# Antibody Fv design against a cyanobacterial HMA domain

The target is an HMA domain-containing protein from unclassified Cyanobacteriota.

Target sequence: MQTSQLPVSGMRCSGCESRLSQVLTQLEGVFRVEADHQSGQVRIVFDETRASPATIRTAIAQAGYEVAA

Starting Fv, with heavy (HC) and light (LC) chains each numbered sequentially: VH: QVQLVESGGGLVQPGGSLRLSCAASGFTISTYIMSWVRQAPGKGLEWVSAIRQYSDRTYYADSVKGRFTISRDNSKNTLYLQMNSLRAEDTAVYYCAREGKGWELWGSLDVWGQGTLVTVSS VL: QSALTQPASVSGSPGQSITISCTGTSSDSRLEDFVSWYQQHPGKAPKLMIYGASERASGVSNRFSGSKSGNTASLTISGLQAGDEADYYCSSEGGNPLILVFGTGTKVEIK

All structures here are modelled, so every effect on binding is a prediction rather than a measurement.

## HC CDR3

The first variant makes HC G107K in the starting design, which has no reliable pose from which to read contacts. It underperforms in silico. The pose stays uncertain, leaving no contacts to explain the drop, and the edit is discarded.

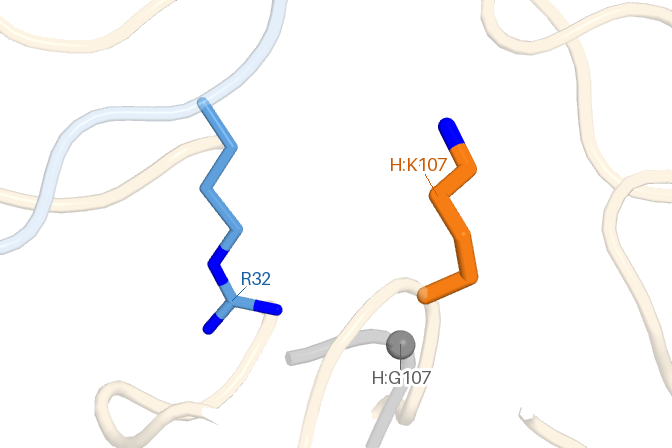
HC G107K near target R32, with the old side chain in gray, the new one in orange and target residues in blue. The close-ups each come from a single predicted structure, whose polar contacts are dashed; some don't hold up in repeat predictions, and the text doesn't count them.

HC E104A removes a negative charge from the same loop, again with no dependable contacts beforehand. The modelled interface improves, and this becomes the working design. The Fv now adopts a defined pose, although the alanine makes no consistent contact with the target. The benefit may be indirect, perhaps from taking an acid out of a loop that lies near target E34.

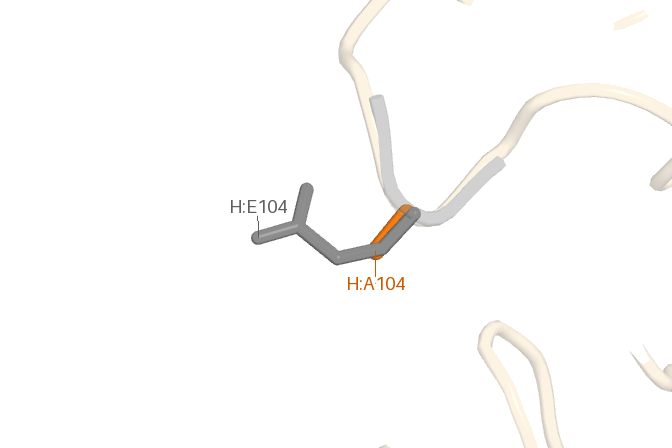
HC E104A, with no target residue close enough to be drawn.

## HC CDR2 and the target helix

HC S55A replaces a serine that only grazes target Q26. The modelled interaction is essentially unchanged, and the working design keeps its serine. Alanine has no lasting contact, suggesting that the hydroxyl contributes little.

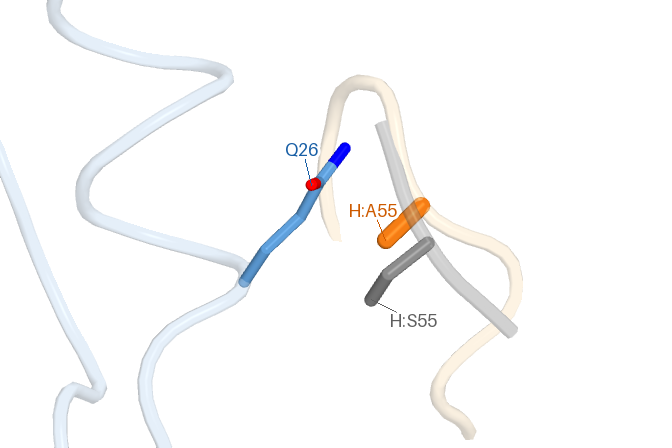
HC S55A beside target Q26.

Next door, HC Y54G removes a tyrosine that rests on helix residues S21 and Q22 of the target and makes a backbone hydrogen bond to Q26. The modelled interaction gets weaker, and the edit is dropped. The pose becomes uncertain, probably because glycine offers the helix no packing surface and loosens the loop.

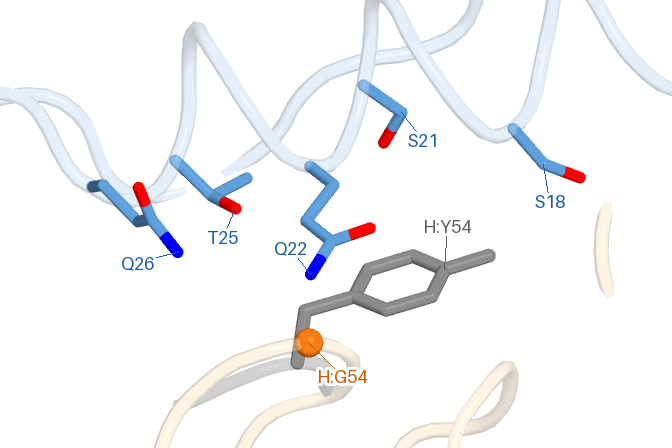
HC Y54G against target S18, S21, Q22, T25 and Q26.

## The strand face around target F31, R32 and E34

One variant combines HC R52K with LC P97L and LC L98F in LC CDR3. HC R52 hydrogen-bonds to the target backbone at T25, V30 and F31 and lies against T25 and F31. LC P97 contacts target M1 and F31, while LC L98 contacts F31 and R32. The modelled interface deteriorates sharply, so none is kept. No reliable pose remains. Larger LC side chains may crowd target F31, but the three effects cannot be separated.

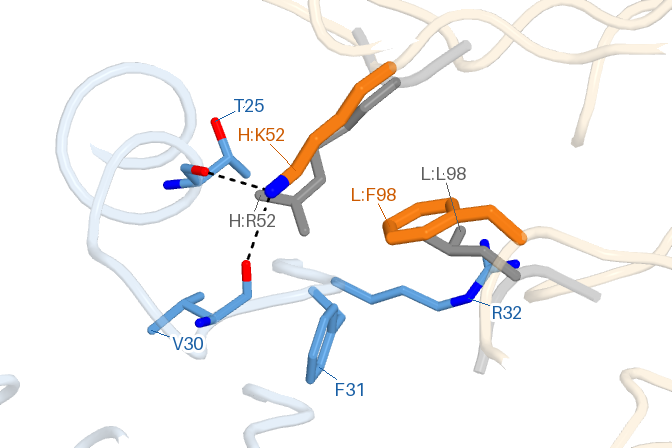
HC R52K and LC L98F around target T25, V30, F31 and R32.

Another combines HC R52Y, HC Y59K and HC E99R. Besides the arginine's backbone bonds, this affects the packing of HC Y59 on target F31 and the salt bridge from HC E99 to target R32. It underperforms by a wide margin in silico and is set aside. The pose is lost. An arginine facing target R32 could be repulsive, though either other edit could also be responsible.

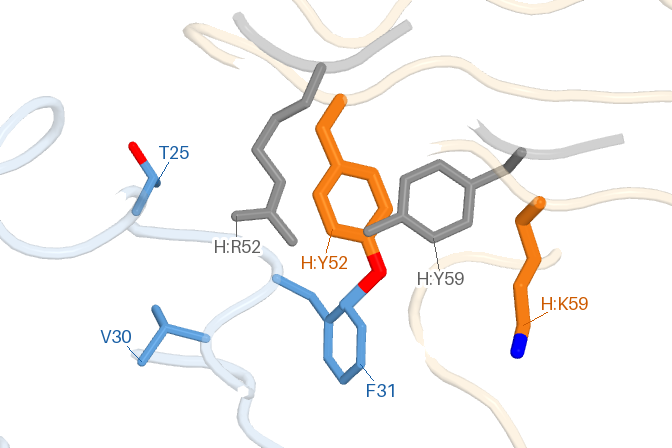
HC R52Y and HC Y59K near target T25, V30 and F31.

HC R52Y is then joined by HC Y59V and HC W106F. The first two positions meet target F31, and the tryptophan, in CDR3, spreads across target strand residues R32, V33, E34, R43 and V45. The modelled interaction gets much weaker, and the working design stands. Again there is no dependable pose. Valine and phenylalanine both offer less surface than the residues they replace, a plausible cost that is not isolated here.

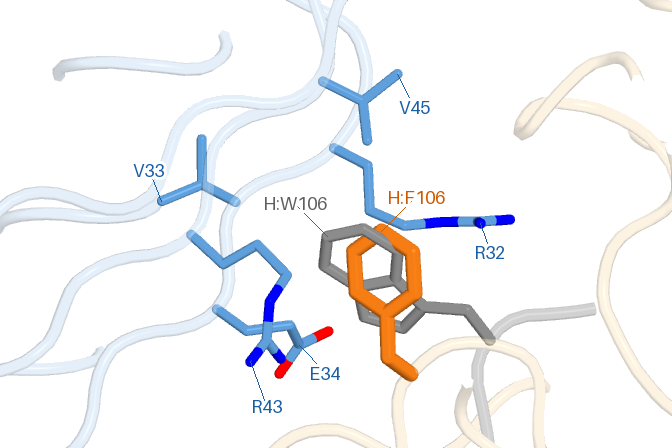
HC W106F over target R32, V33, E34, R43 and V45.

HC G102R and HC W106E change a glycine that brushes target E34 and the tryptophan covering the strands. The modelled interface deteriorates severely, and the pair is rejected. The Fv has no settled placement. Exchanging a broad ring for an acid near target E34 is a likely cause, but this variant alone cannot clear the arginine.

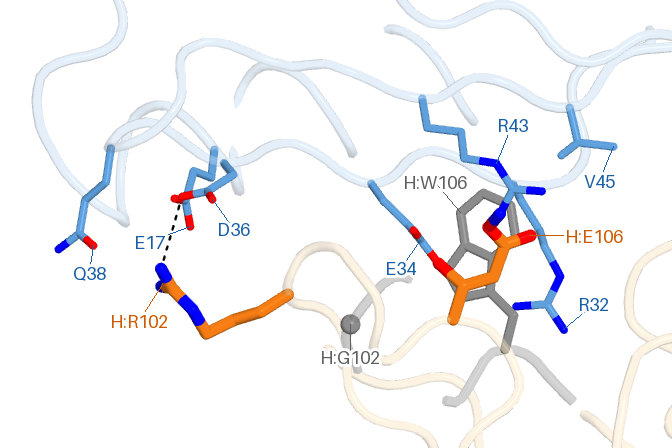
HC W106E and HC G102R with target E17, R32, E34, D36, Q38, R43 and V45.

HC G102R next appears with HC S55A and HC E99D. The glycine and serine lightly touch target E34 and Q26, respectively, and the glutamate pairs with target R32. This variant strongly outperforms the working design in silico, and all three edits carry forward.

The shorter HC D99 keeps the salt bridge, HC R102 only skims target E34, and HC A55 has no stable contact. HC I33 now packs on target R32 and HC Y54 on T25. Meanwhile HC R52 stops packing on F31, and HC R57 loses its bond to the T25 backbone. Since HC S55A was neutral alone, the CDR3 edits are the likelier source, perhaps through a closer fit around target R32 and more positive charge near E34. Neither can be credited individually.

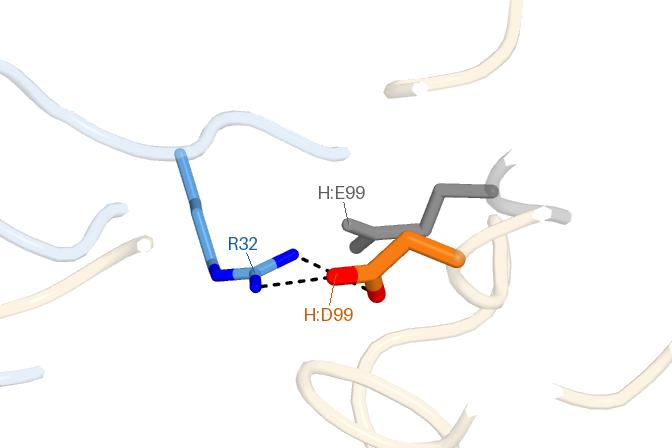
HC E99D facing target R32.

HC W106E is now tested alone, replacing the ring that still covers target R32, V33, E34, R43 and V45. The modelled interaction gets far weaker, so tryptophan stays. This single edit is enough to unsettle the pose. Even with two target arginines nearby, an acid apparently cannot substitute for broad aromatic packing.

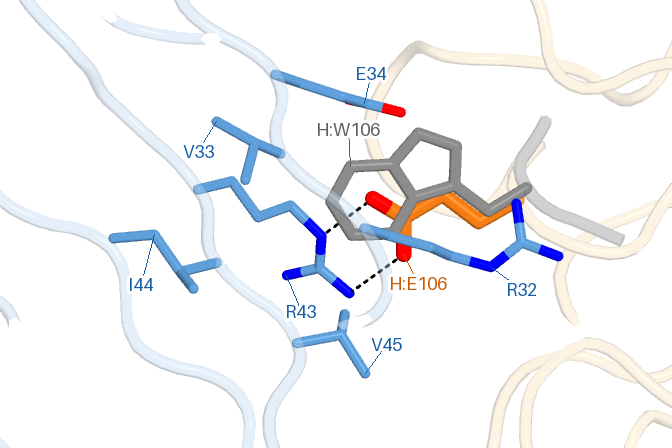
HC W106E over target R32, V33, E34, R43, I44 and V45.

## HC CDR2 and the edge of the target sheet

HC Y54G is repeated in the current working design, where the tyrosine lies on target Q22 and T25. The variant underperforms in silico and is not retained. Glycine makes no persistent contact. The penalty in both backgrounds suggests that the helix needs a substantial side chain here.

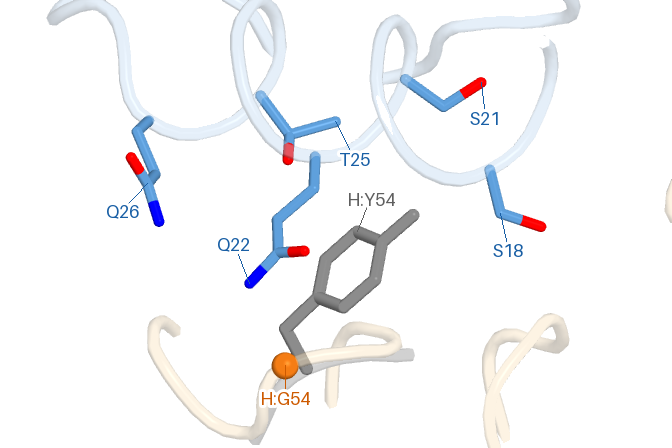
HC Y54G beside target S18, S21, Q22, T25 and Q26.

HC R52W replaces the arginine that bonds to the target backbone at T25, V30 and F31 and packs on T25. The modelled interface deteriorates greatly, and the edit is discarded. Tryptophan packs on F31 and keeps that backbone bond, but the bonds to T25 and V30 disappear, as does the packing of HC Y54 on T25. A rigid, bulky ring probably fits this polar junction poorly, consistent with the variants containing HC R52Y.

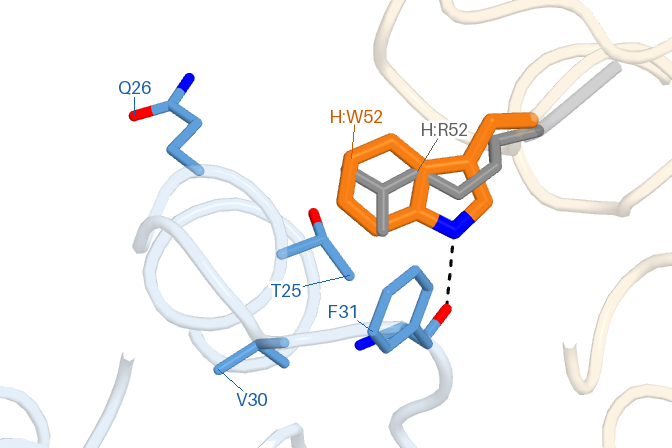
HC R52W near target T25, Q26, V30 and F31.

HC R52Q changes the same arginine, together with LC L98I, whose leucine lies against target F31 and R32. The modelled interaction gets stronger, and both edits enter the working design.

Glutamine retains only the bond to the F31 backbone, while isoleucine keeps the leucine's partners. HC Q53 now packs on target T25, HC R57 regains its bond to the T25 backbone, and LC N96 packs on F31. HC Y54 leaves T25, and LC E93 loses a salt bridge to R32. Arginine is thus dispensable at HC 52 in this setting. A smaller polar residue may let its neighbours reach the target, although the LC edit could account for the gain.

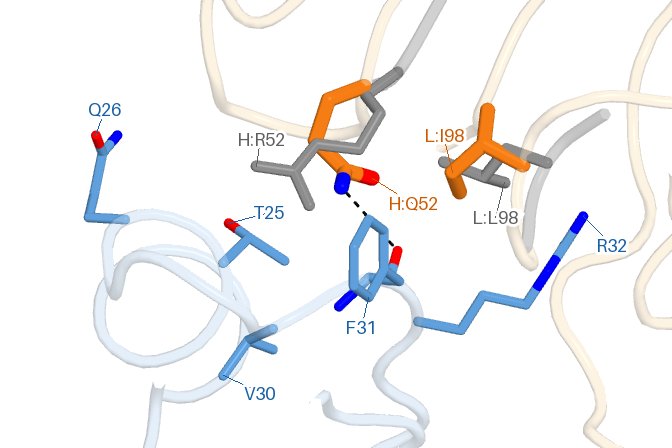
HC R52Q and LC L98I around target T25, Q26, V30, F31 and R32.

## The loops surrounding target R32

In CDR1, HC I33E puts an acid in place of an isoleucine that packs on target R32. It underperforms heavily in silico, and isoleucine is retained. The loss comes despite a new salt bridge to R32 and added packing of HC Q52 on target F31. With HC D99 already pairing with that arginine, another acid may cost more in desolvation and repulsion than it returns, while giving up nonpolar contact.

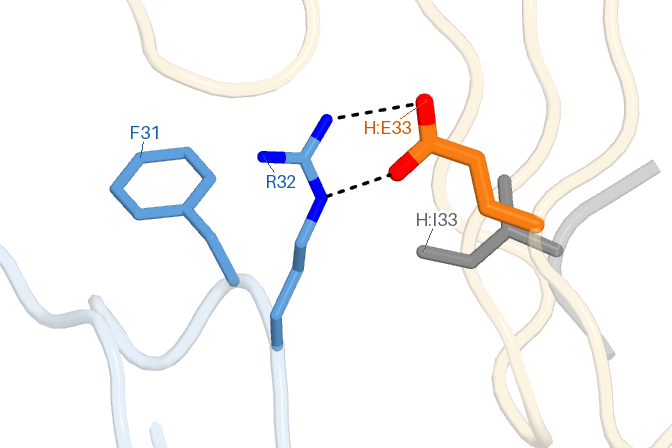
HC I33E beside target F31 and R32.

LC N96L replaces a CDR3 asparagine that lies against target F31. The modelled interface improves, making this the working design. Leucine itself only grazes target M1. Elsewhere, HC R102 forms a salt bridge with target E34 and LC E93 recovers its bridge to R32, while backbone hydrogen bonds from HC W103 to E34 and LC P97 to R32 are lost. The benefit probably comes from a shift that improves charge pairing, more than from leucine's own packing.

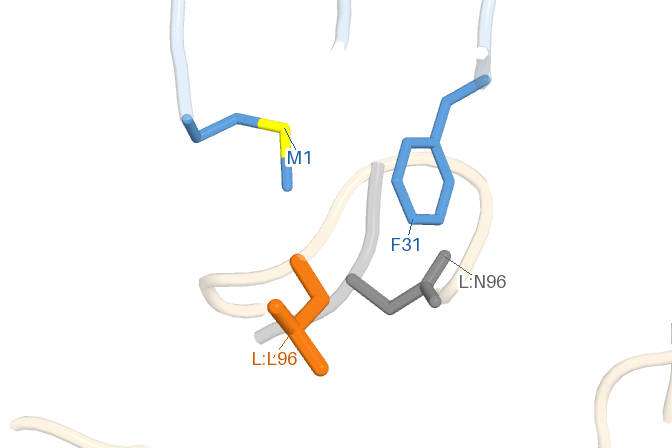
LC N96L near target M1 and F31.

HC K101Q and HC G107L alter CDR3 residues that lightly touch target E34 and R32, respectively. The modelled interaction gets much weaker, and neither is kept. HC Q101 makes a backbone hydrogen bond to R32, and HC L107 packs on F31. HC Q52 gains a bond to the V30 backbone, and HC W103 regains its bond to E34. However, HC Q53 loses its backbone bond to T25 and LC E93 its salt bridge to R32. Leucine may distort a loop that needs glycine, as the earlier HC G107K result would allow, but the lost positive charge near E34 could also matter.

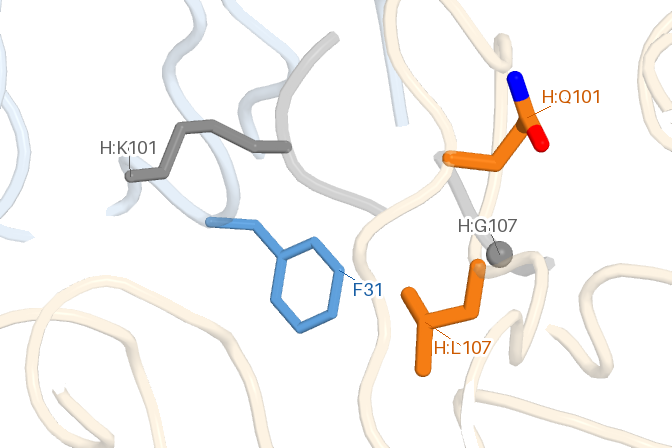
HC K101Q and HC G107L with target F31, the old binder laid onto the new pose.

## What this target wants from a binder

The best design overall carries HC R52Q, S55A, E99D, G102R and E104A, with LC N96L and L98I. It far outperforms the start in silico and has a confidently predicted interface.

Final sequence: VH: QVQLVESGGGLVQPGGSLRLSCAASGFTISTYIMSWVRQAPGKGLEWVSAIQQYADRTYYADSVKGRFTISRDNSKNTLYLQMNSLRAEDTAVYYCARDGKRWALWGSLDVWGQGTLVTVSS VL: QSALTQPASVSGSPGQSITISCTGTSSDSRLEDFVSWYQQHPGKAPKLMIYGASERASGVSNRFSGSKSGNTASLTISGLQAGDEADYYCSSEGGLPIILVFGTGTKVEIK

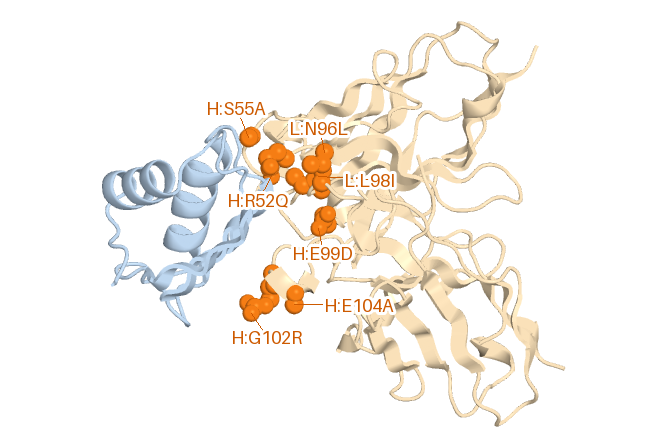
The whole final complex, with the target in pale blue, the binder in pale orange and side chains that differ from the start as orange spheres.

The predictions favor broad aromatic coverage of both the strands and the helix. HC W106 spans target R32, V33, E34, R43 and V45, with HC W103 alongside on E34 and R43. HC Y54 covers target S18, S21 and Q22 and hydrogen-bonds to S18 and Q26.

The favored charge pattern places HC D99 and LC E93 against target R32, with nonpolar HC I33 packing on it, and HC R102 opposite target E34. Target F31 is surrounded by the aromatic and aliphatic side chains of HC Y59, LC P97 and LC I98. Polar HC Q52, Q53 and R57 hydrogen-bond to the target stretch from T25 to F31.

The models argue against glycine at HC 54, a bulky ring at HC 52 and glutamate at HC 33, 104 or 106. Less firmly, they discourage enlarging HC G107. Added contacts alone are a poor guide, since even a new salt bridge can accompany much weaker predicted binding.